# A minibinder for a bacterial amino acid-binding protein

The target is an amino acid-binding protein from bacteria.

Target sequence: MKVEQLSITLPDKTDSLVRITTLLAGSCINIKALSLADSEPFGHLRVVVNDTAKAIQILAEHRFEVETSEILVLEVPDRPGGVASVLQILNDVGLSVRYLYAFAQKTGKSGLIIFRIDALDSATKTLTEAGVRVLSSEEVFAL

Starting binder: GLEIRLDVYLEDGRYYAVVTAYDGFRVLERIPVLDAPKSDPIDYEKLSEDLYEAREEFYEKFANN

Here is the predicted structure of the unmutated complex.
């Protein structure tokens, strides 16, 4: 089962971040991961939540522009080589990410990489064959 | 608590990489570390070093607050 991410357009990057996170929390929607992305003409807030359909509905009622994407979640060592090794593996087979974001898990022993890539099935196969741990949707929801 | 996130993205034919420090959901600071055309070869080792160096700077800057 594939993991969904929301991408929310930010007309006012700072104030919108607080408004969106407050709105989702007030609707009992847990944010599992987030990233701010700068882009023209507006920034985007990328979130993984525990209830995508409910989040979309609530955000639309408050007139936010929301898109969904399928993404991969990887567990890697939390050290300088973790992100680099994933990018190198993908580059070696000609795959380019649309974007990724990475952060340390709460325990601090490993990091997570969340990324979007057009060739998602090929990327999953390549990474799994290289020994990279790809998290299931159930594992992501347990974060 | 303090969280540091690393972002790499491709937009309009250019790679961008940014490190962001958060307190909960509140952005404290962002540092861009890469802004280069996709057509340029990327030194992934250097990118990783720059991302983690910026993260370490944020830990040093904000961990005592």
């Amino acid at each position: 089962m594939k993991v969904e991410q929301l991408s929310i357009t930010l007309p006012d990057k700072t104030d919108s971040l607080v408004r969106i996170t407050t709105l989702l929390a007030g609707s009992c929607i847990n944010i599992k991961a987030l990233s701010l992305a700068d882009s023209e003409p507006f920034g985007h807030l990328r979130v993984v939540v525990n209830d995508t359909a409910k989040a979309i509905q609530i955000l639309a009622e408050h007139r936010f522009e929301v898109e969904t994407s399928e993404i991969l979640v990887l567990e890697v060592p939390d050290r300088p080589g973790g992100v680099a090794s994933v990018l190198q593996i993908l580059n070696d087979v000609g795959l380019s990410v649309r974007y990724l974001y990475a952060f340390a898990q709460k325990t601090g022993k490993s990091g997570l990489i969340i990324f979007r890539i057009d060739a998602l099935d090929s990327a999953t196969k390549t990474l799994t064959e290289a020994g990279v741990r790809v998290l299931s949707s159930e594992e992501v929801f347990a974060l | 608590g303090l969280e540091i996130r690393l972002d790499v993205y491709l937009e309009d034919g250019r790679y961008y990489a940014v490190v962001t420090a958060y307190d909960g959901f509140r952005v404290l600071e962002r540092i861009p570390v890469l802004d280069a055309p996709k057509s340029d070869p990327i030194d992934y080792e250097k990118l990783s070093e720059d991302l983690y160096e910026a993260r370490e700077e944020f830990y040093e800057k904000f961990a005592n607050n």

All structures and effects described here are predictions from a model, and none has been tested by experiment.

## The binder's strands

Round 1 mutates Arg5 to Lys and Leu10 to Tyr. Their predicted effect on binding, judged against the starting design, is a large reduction. Both lie in the binder's first strand, where Arg5 hydrogen-bonds to the backbone of target Leu34 and rests on Phe103, and Leu10 pairs backbone to backbone with target Arg98. The variant cannot be placed reliably on the target, and neither mutation can be singled out. The starting design remains the template, the best design so far, on which each round builds.

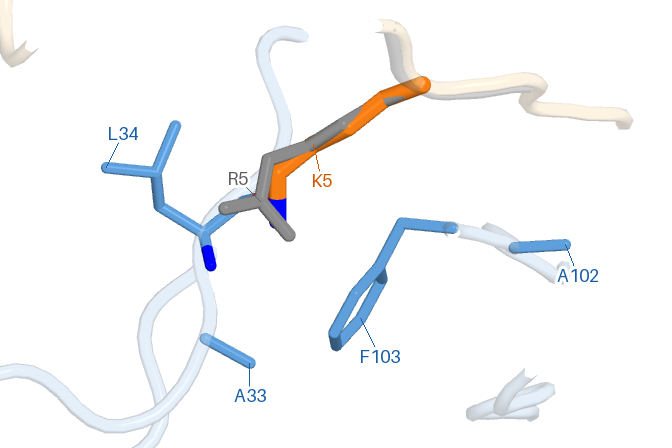
Arg5 to Lys, laid onto the template's pose near target Leu34 and Phe103, with the old side chain gray, the new one orange and target residues blue. Throughout, dashed lines are the polar contacts of just the one model drawn; the text follows the consensus of the predictions, so the two can differ.

Under Val27 to Glu in round 2, predicted affinity for the target goes down sharply. Val27, in the third strand, only grazes target Leu17 and Leu36, and with Glu no dependable complex emerges. A charge may be unwelcome beside these leucines in this template, but such faint contacts hardly explain so large a loss.

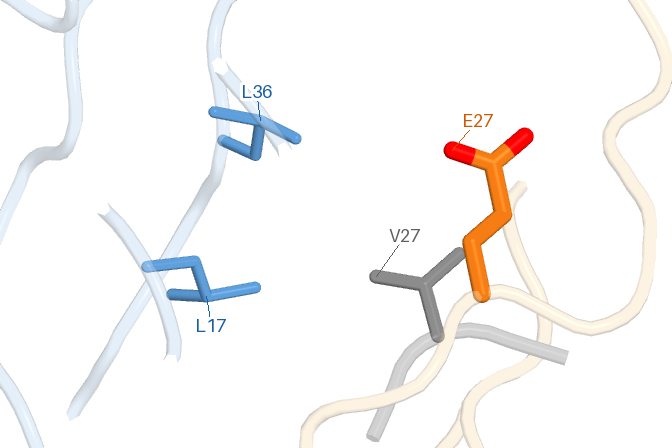
Val27 to Glu beside target Leu17 and Leu36.

Under Tyr9 to Glu in round 3, the modelled affinity of this binder moves far downward. Tyr9, in the first strand, lies against target Tyr99 and hydrogen-bonds to the backbone of Asp38. The variant's position on the target is uncertain. Glu probably fails to replace the ring's broad surface, and it may bring negative charge too near Asp38.

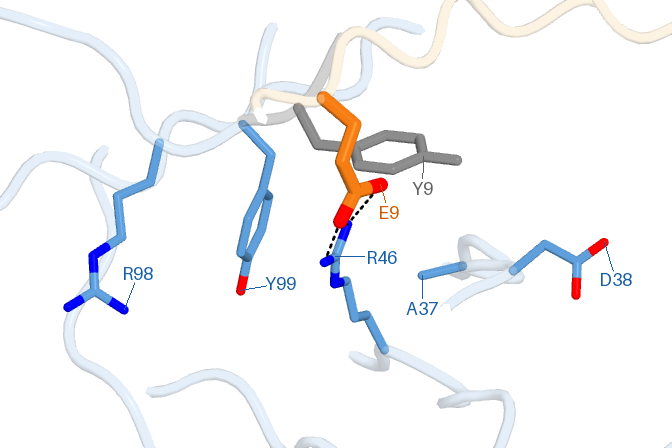
Tyr9 to Glu near target Asp38 and Tyr99.

## The helix facing Gly81 to Asn91

Round 4 mutates Ser48 to Asp, and the predicted effect on binding is an improvement. In the binder's helix, Ser48 hydrogen-bonds to the backbone of target Pro80 and touches Ala84. Asp instead sits against Gly81 and bonds to its backbone. Gly81 begins a target helix, where exposed backbone NH groups typically welcome a carboxylate, which may explain the gain.

Other contacts shift too. Binder Leu6 reaches target Pro80, Val8 reaches Leu87, and Tyr15 bonds to Ser96, while binder Tyr22, Phe25 and Tyr44 stop packing against target Leu34, Ile31 and Asn91, respectively. Asp48 joins the template.

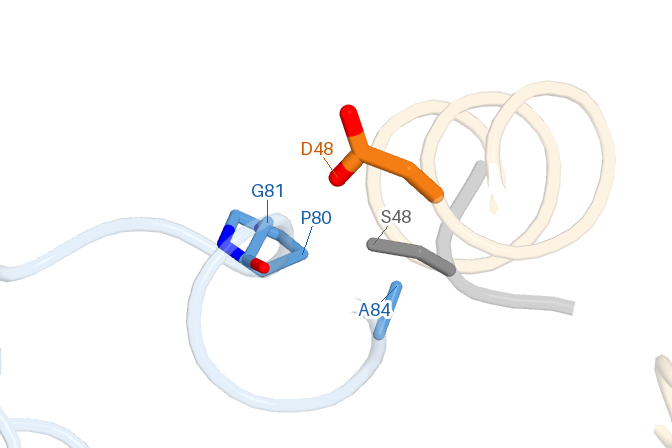
Ser48 to Asp with target Pro80, Gly81 and Ala84.

Under Tyr44 to Asn in round 5, expected affinity goes down steeply. Tyr44, a turn earlier in the binder's helix, covers target Ala84, Leu87 and Gln88 and hydrogen-bonds to Asn91. With Asn, the model finds no convincing arrangement of the pair. Asn can form hydrogen bonds, but is probably too short and polar to cover this surface.

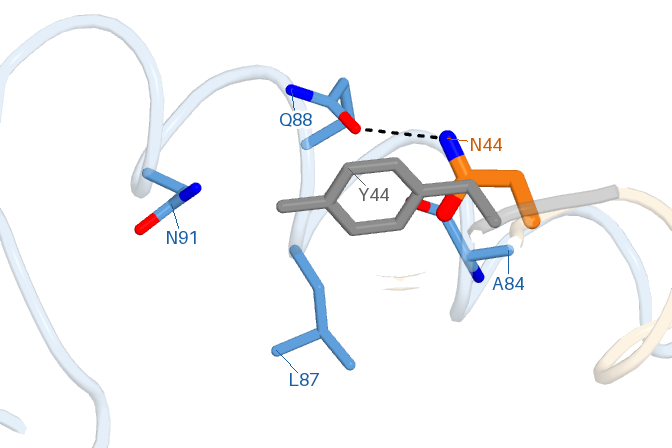
Tyr44 to Asn facing target Ala84, Leu87, Gln88 and Asn91.

## Across the strand, loop and helix

Round 6 mutates Asp7 to Ser and Val8 to Ser, and predicted affinity moves far downward. In the first strand, Asp7 hydrogen-bonds to target Ser35, while Val8 nestles against Leu87 and Leu100 and pairs with the backbone of Leu100. The variant has no reliable binding mode. Ser keeps the backbone groups but offers less nonpolar surface than Val and favors strands less. That is a plausible cause, though the mutation at position 7 may matter too.

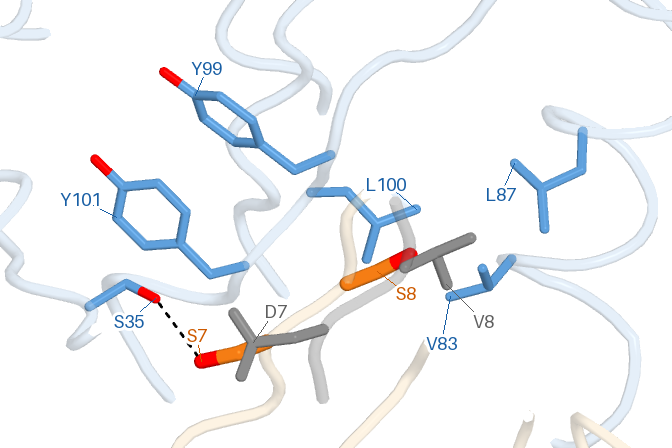
Asp7 to Ser and Val8 to Ser near target Ser35, Leu87 and Leu100.

Round 7 mutates Phe25 to Met and Asp48 to Trp, and the computed effect on binding is a large reduction. Phe25, in a binder loop, lies on target Leu17, Thr21 and Leu34, and Asp48 holds the Gly81 backbone. The resulting complex is too uncertain to read. Met gives up a flat ring, while Trp puts bulk in place of a small hydrogen-bond acceptor, so either could be responsible.

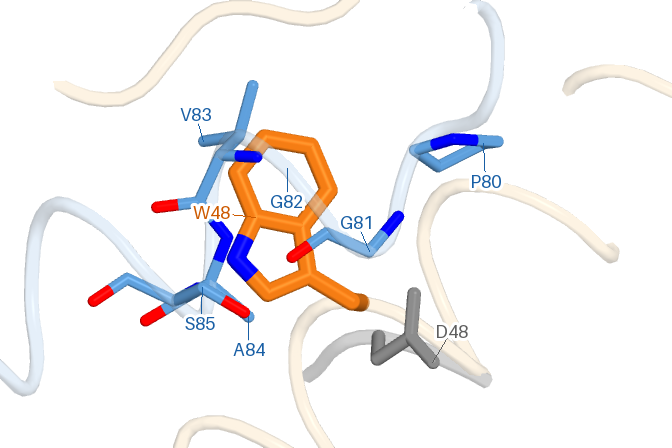
Asp48 to Trp, laid onto the template's pose near target Pro80, Gly81 and Ala84.

Under Arg55 to Asp in round 8, predicted affinity for the target drops heavily. From the binder's helix, Arg55 forms a salt bridge with target Asp78 and leans on Pro80. The variant does not dock convincingly, probably because the charge reversal turns attraction to Asp78 into repulsion.

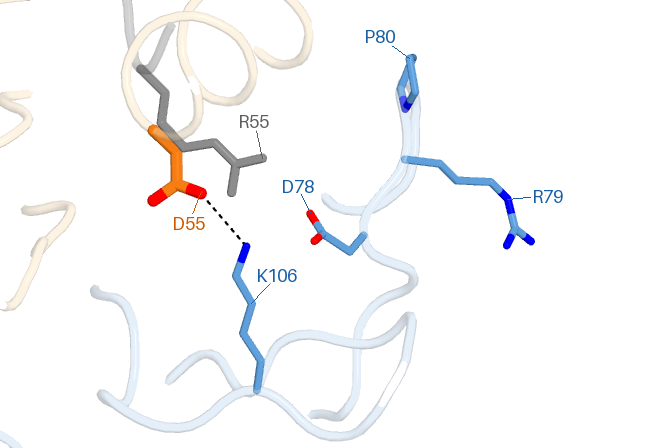
Arg55 to Asp near target Asp78 and Pro80.

Under Arg5 to His in round 9, the modelled affinity of this binder barely moves. His keeps the contact with target Phe103 but loses the hydrogen bond to the Leu34 backbone. Around target Pro80, binder Leu6 and Arg55 let go, while Asp48 now touches both Pro80 and Ala84. The lost hydrogen bond thus seems dispensable. The template keeps Arg5.

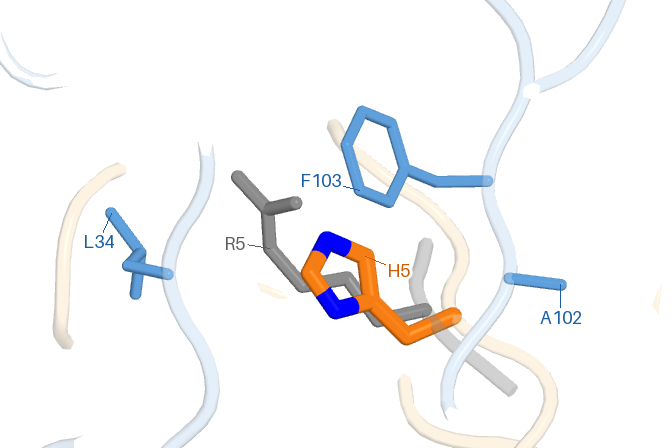
Arg5 to His beside target Leu34 and Phe103.

## The helix face and the patch around Leu17

Round 10 mutates Tyr44 to Gln, and the expected effect on binding is a large reduction. Gln reaches farther than Asn, yet again no trustworthy complex forms. An amide apparently cannot stand in for a tyrosine that both covers target Ala84, Leu87 and Gln88 and reaches Asn91.

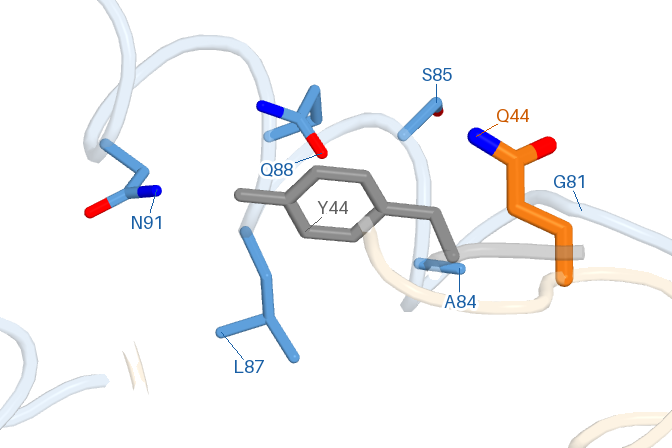
Tyr44 to Gln facing target Ala84, Leu87, Gln88 and Asn91.

Under Leu51 to Met in round 11, predicted affinity goes down. Both side chains reach from the binder's helix to target Val83, but with Met, binder Leu6 and Arg55 lose touch with target Pro80. Those contacts also vanish in round 9 without a net cost, so they do not settle the matter. Branched Leu may simply fit better than flexible Met. Leu51 stays.

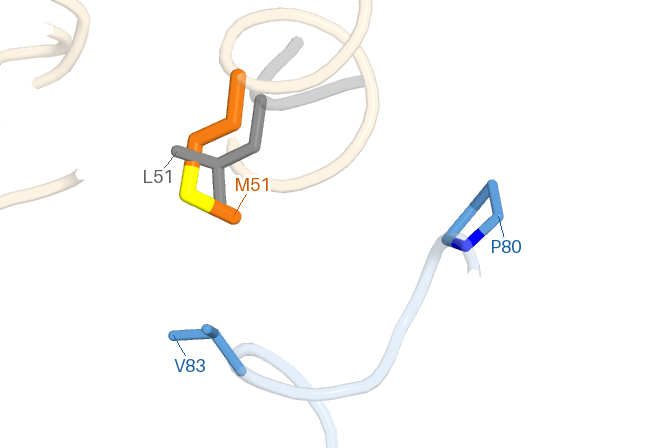
Leu51 to Met near target Pro80 and Val83.

Round 12 mutates Phe25 to Trp and Val27 to Glu, and the computed affinity moves upward. Trp lies on target Leu17, Thr21 and Leu34, just as Phe does. Glu27 gives up Val's light touch on target Leu36 and makes no lasting contact, and binder Asp7 loses its bond to target Ser35.

The larger ring may cover the mostly nonpolar patch more fully. Since Glu27 alone is predicted to harm the starting design, Trp is the likelier source of the gain, but it is never tried alone and the template has changed since round 2. Both mutations are carried forward.

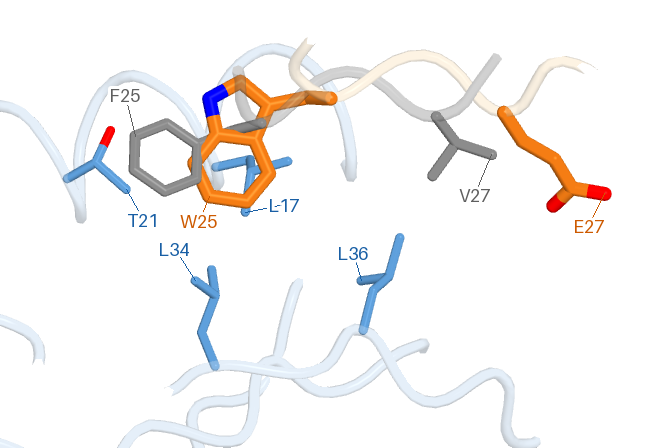
Phe25 to Trp and Val27 to Glu near target Leu17, Thr21, Leu34 and Leu36.

Round 13 mutates Leu47 to Gln, and the predicted effect on binding is a large reduction. Leu47, in the binder's helix, rests on target Ala84, and with Gln the binder has no well-defined placement. A polar amide is probably a poor partner for alanine's methyl group.

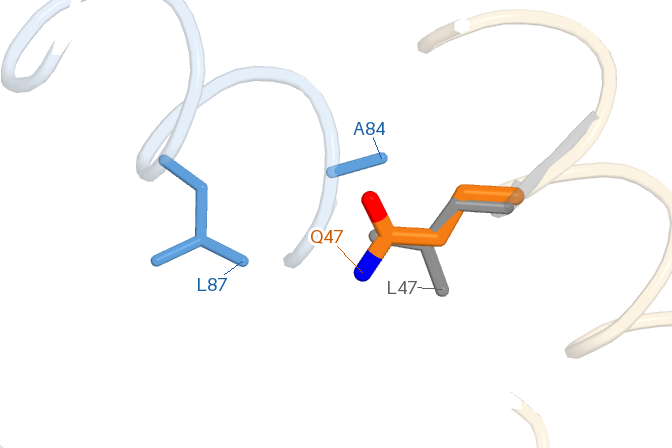
Leu47 to Gln, laid onto the template's pose near target Ala84 and Leu87.

## The first strand and both ends of the helix

Under Arg5 to Lys in round 14, modelled affinity for the target goes up. In this template, Arg5 hydrogen-bonds to the backbone of target Leu36. Lys keeps that bond, adds one to Ser35 and lies against Phe103, while binder Trp25 gains contact with target Leu45. The compact amino group may fit here better than arginine's broad tip. This casts suspicion on Tyr10 in round 1, although the templates differ. Lys5 joins the template.

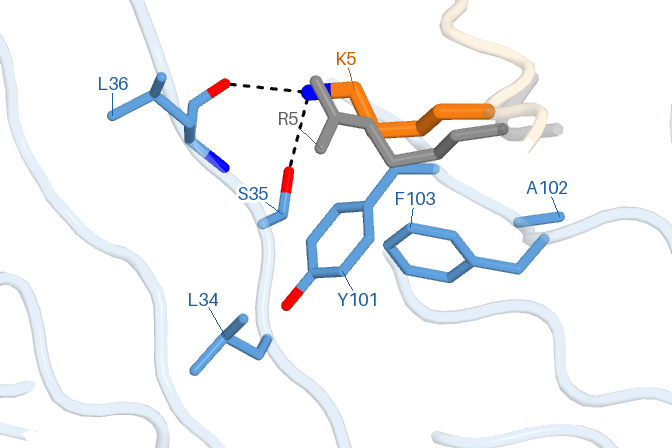
Arg5 to Lys with target Ser35, Leu36 and Phe103.

Round 15 mutates Tyr44 to Asn and Ala63 to Leu, and predicted affinity moves far downward. Tyr44 still covers target Leu87 and Gln88 and bonds to Asn91, whereas Ala63, in the binder's tail, has no persistent target contact. The variant cannot be positioned with confidence. Asn44 alone has the same effect in round 5, so it probably accounts for this loss.

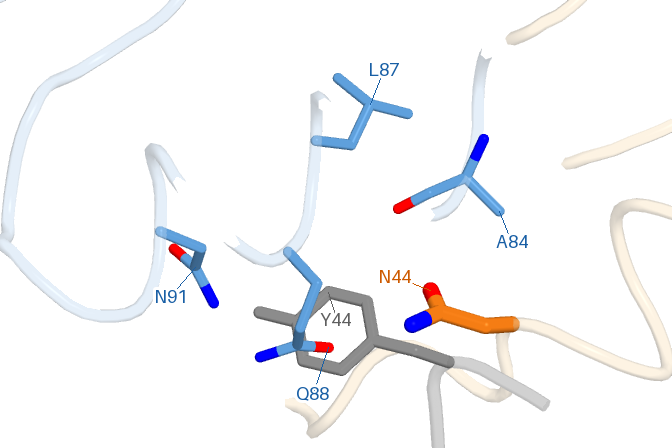
Tyr44 to Asn facing target Leu87, Gln88 and Asn91.

Round 16 mutates Tyr59 to Phe, and the expected effect on binding is about neutral. Late in the binder's helix, Tyr59 touches target Lys106, and Phe extends that contact to Ala104 and Gln105. Binder Lys5 gains target Tyr101, while Trp25 loses target Leu45. The hydroxyl appears unnecessary, but removing it brings no clear gain, so Tyr59 stays.

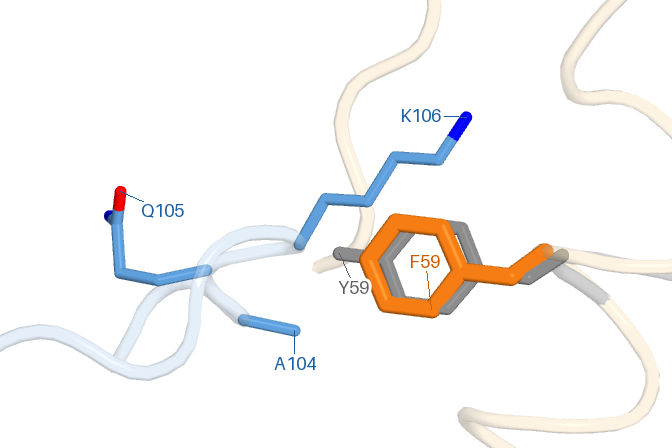
Tyr59 to Phe beside target Ala104, Gln105 and Lys106.

## The whole interface

The best design is the template from round 14, which carries Lys5, Trp25, Glu27 and Asp48. Its complex is modelled with confidence, and it is predicted to bind far better than the starting design.

Final binder: GLEIKLDVYLEDGRYYAVVTAYDGWRELERIPVLDAPKSDPIDYEKLDEDLYEAREEFYEKFANN

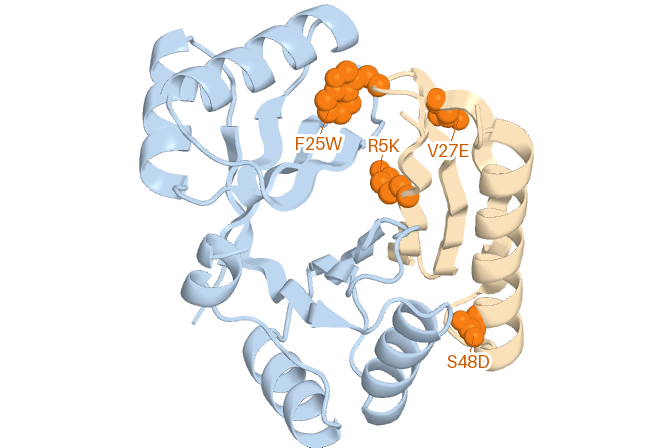
The final complex, with the target pale blue, the binder pale orange and the side chains that differ from the start as orange spheres.

The predictions favor a binder strand whose residues 4, 6, 8 and 10 pair with the backbone of target Ala104, Ala102, Leu100 and Arg98. Along it, they favor Lys5 toward target Ser35 and Leu36, nonpolar Val8 against Leu87 and Leu100, and aromatic Tyr9 against Tyr99. A large ring at binder position 25 appears to suit target Leu17 and Leu34. Glu27 is less surely an asset, since it lies near the like charge of target Asp38, which forms a salt bridge with binder Arg30.

On the binder's helix, the predictions favor Tyr44 over target Leu87 and Gln88, leucines at 47 and 51 against Ala84 and Val83, Asp48 at the Gly81 backbone, and positive Arg55 opposite Asp78. Position 59 accepts either Tyr or Phe. They argue against amides at 44 or 47, acids at 9 or 55, and Met at 51. Serines at 7 and 8, Tyr10, Met25 and Trp48 also warrant caution, though each appears only alongside another mutation.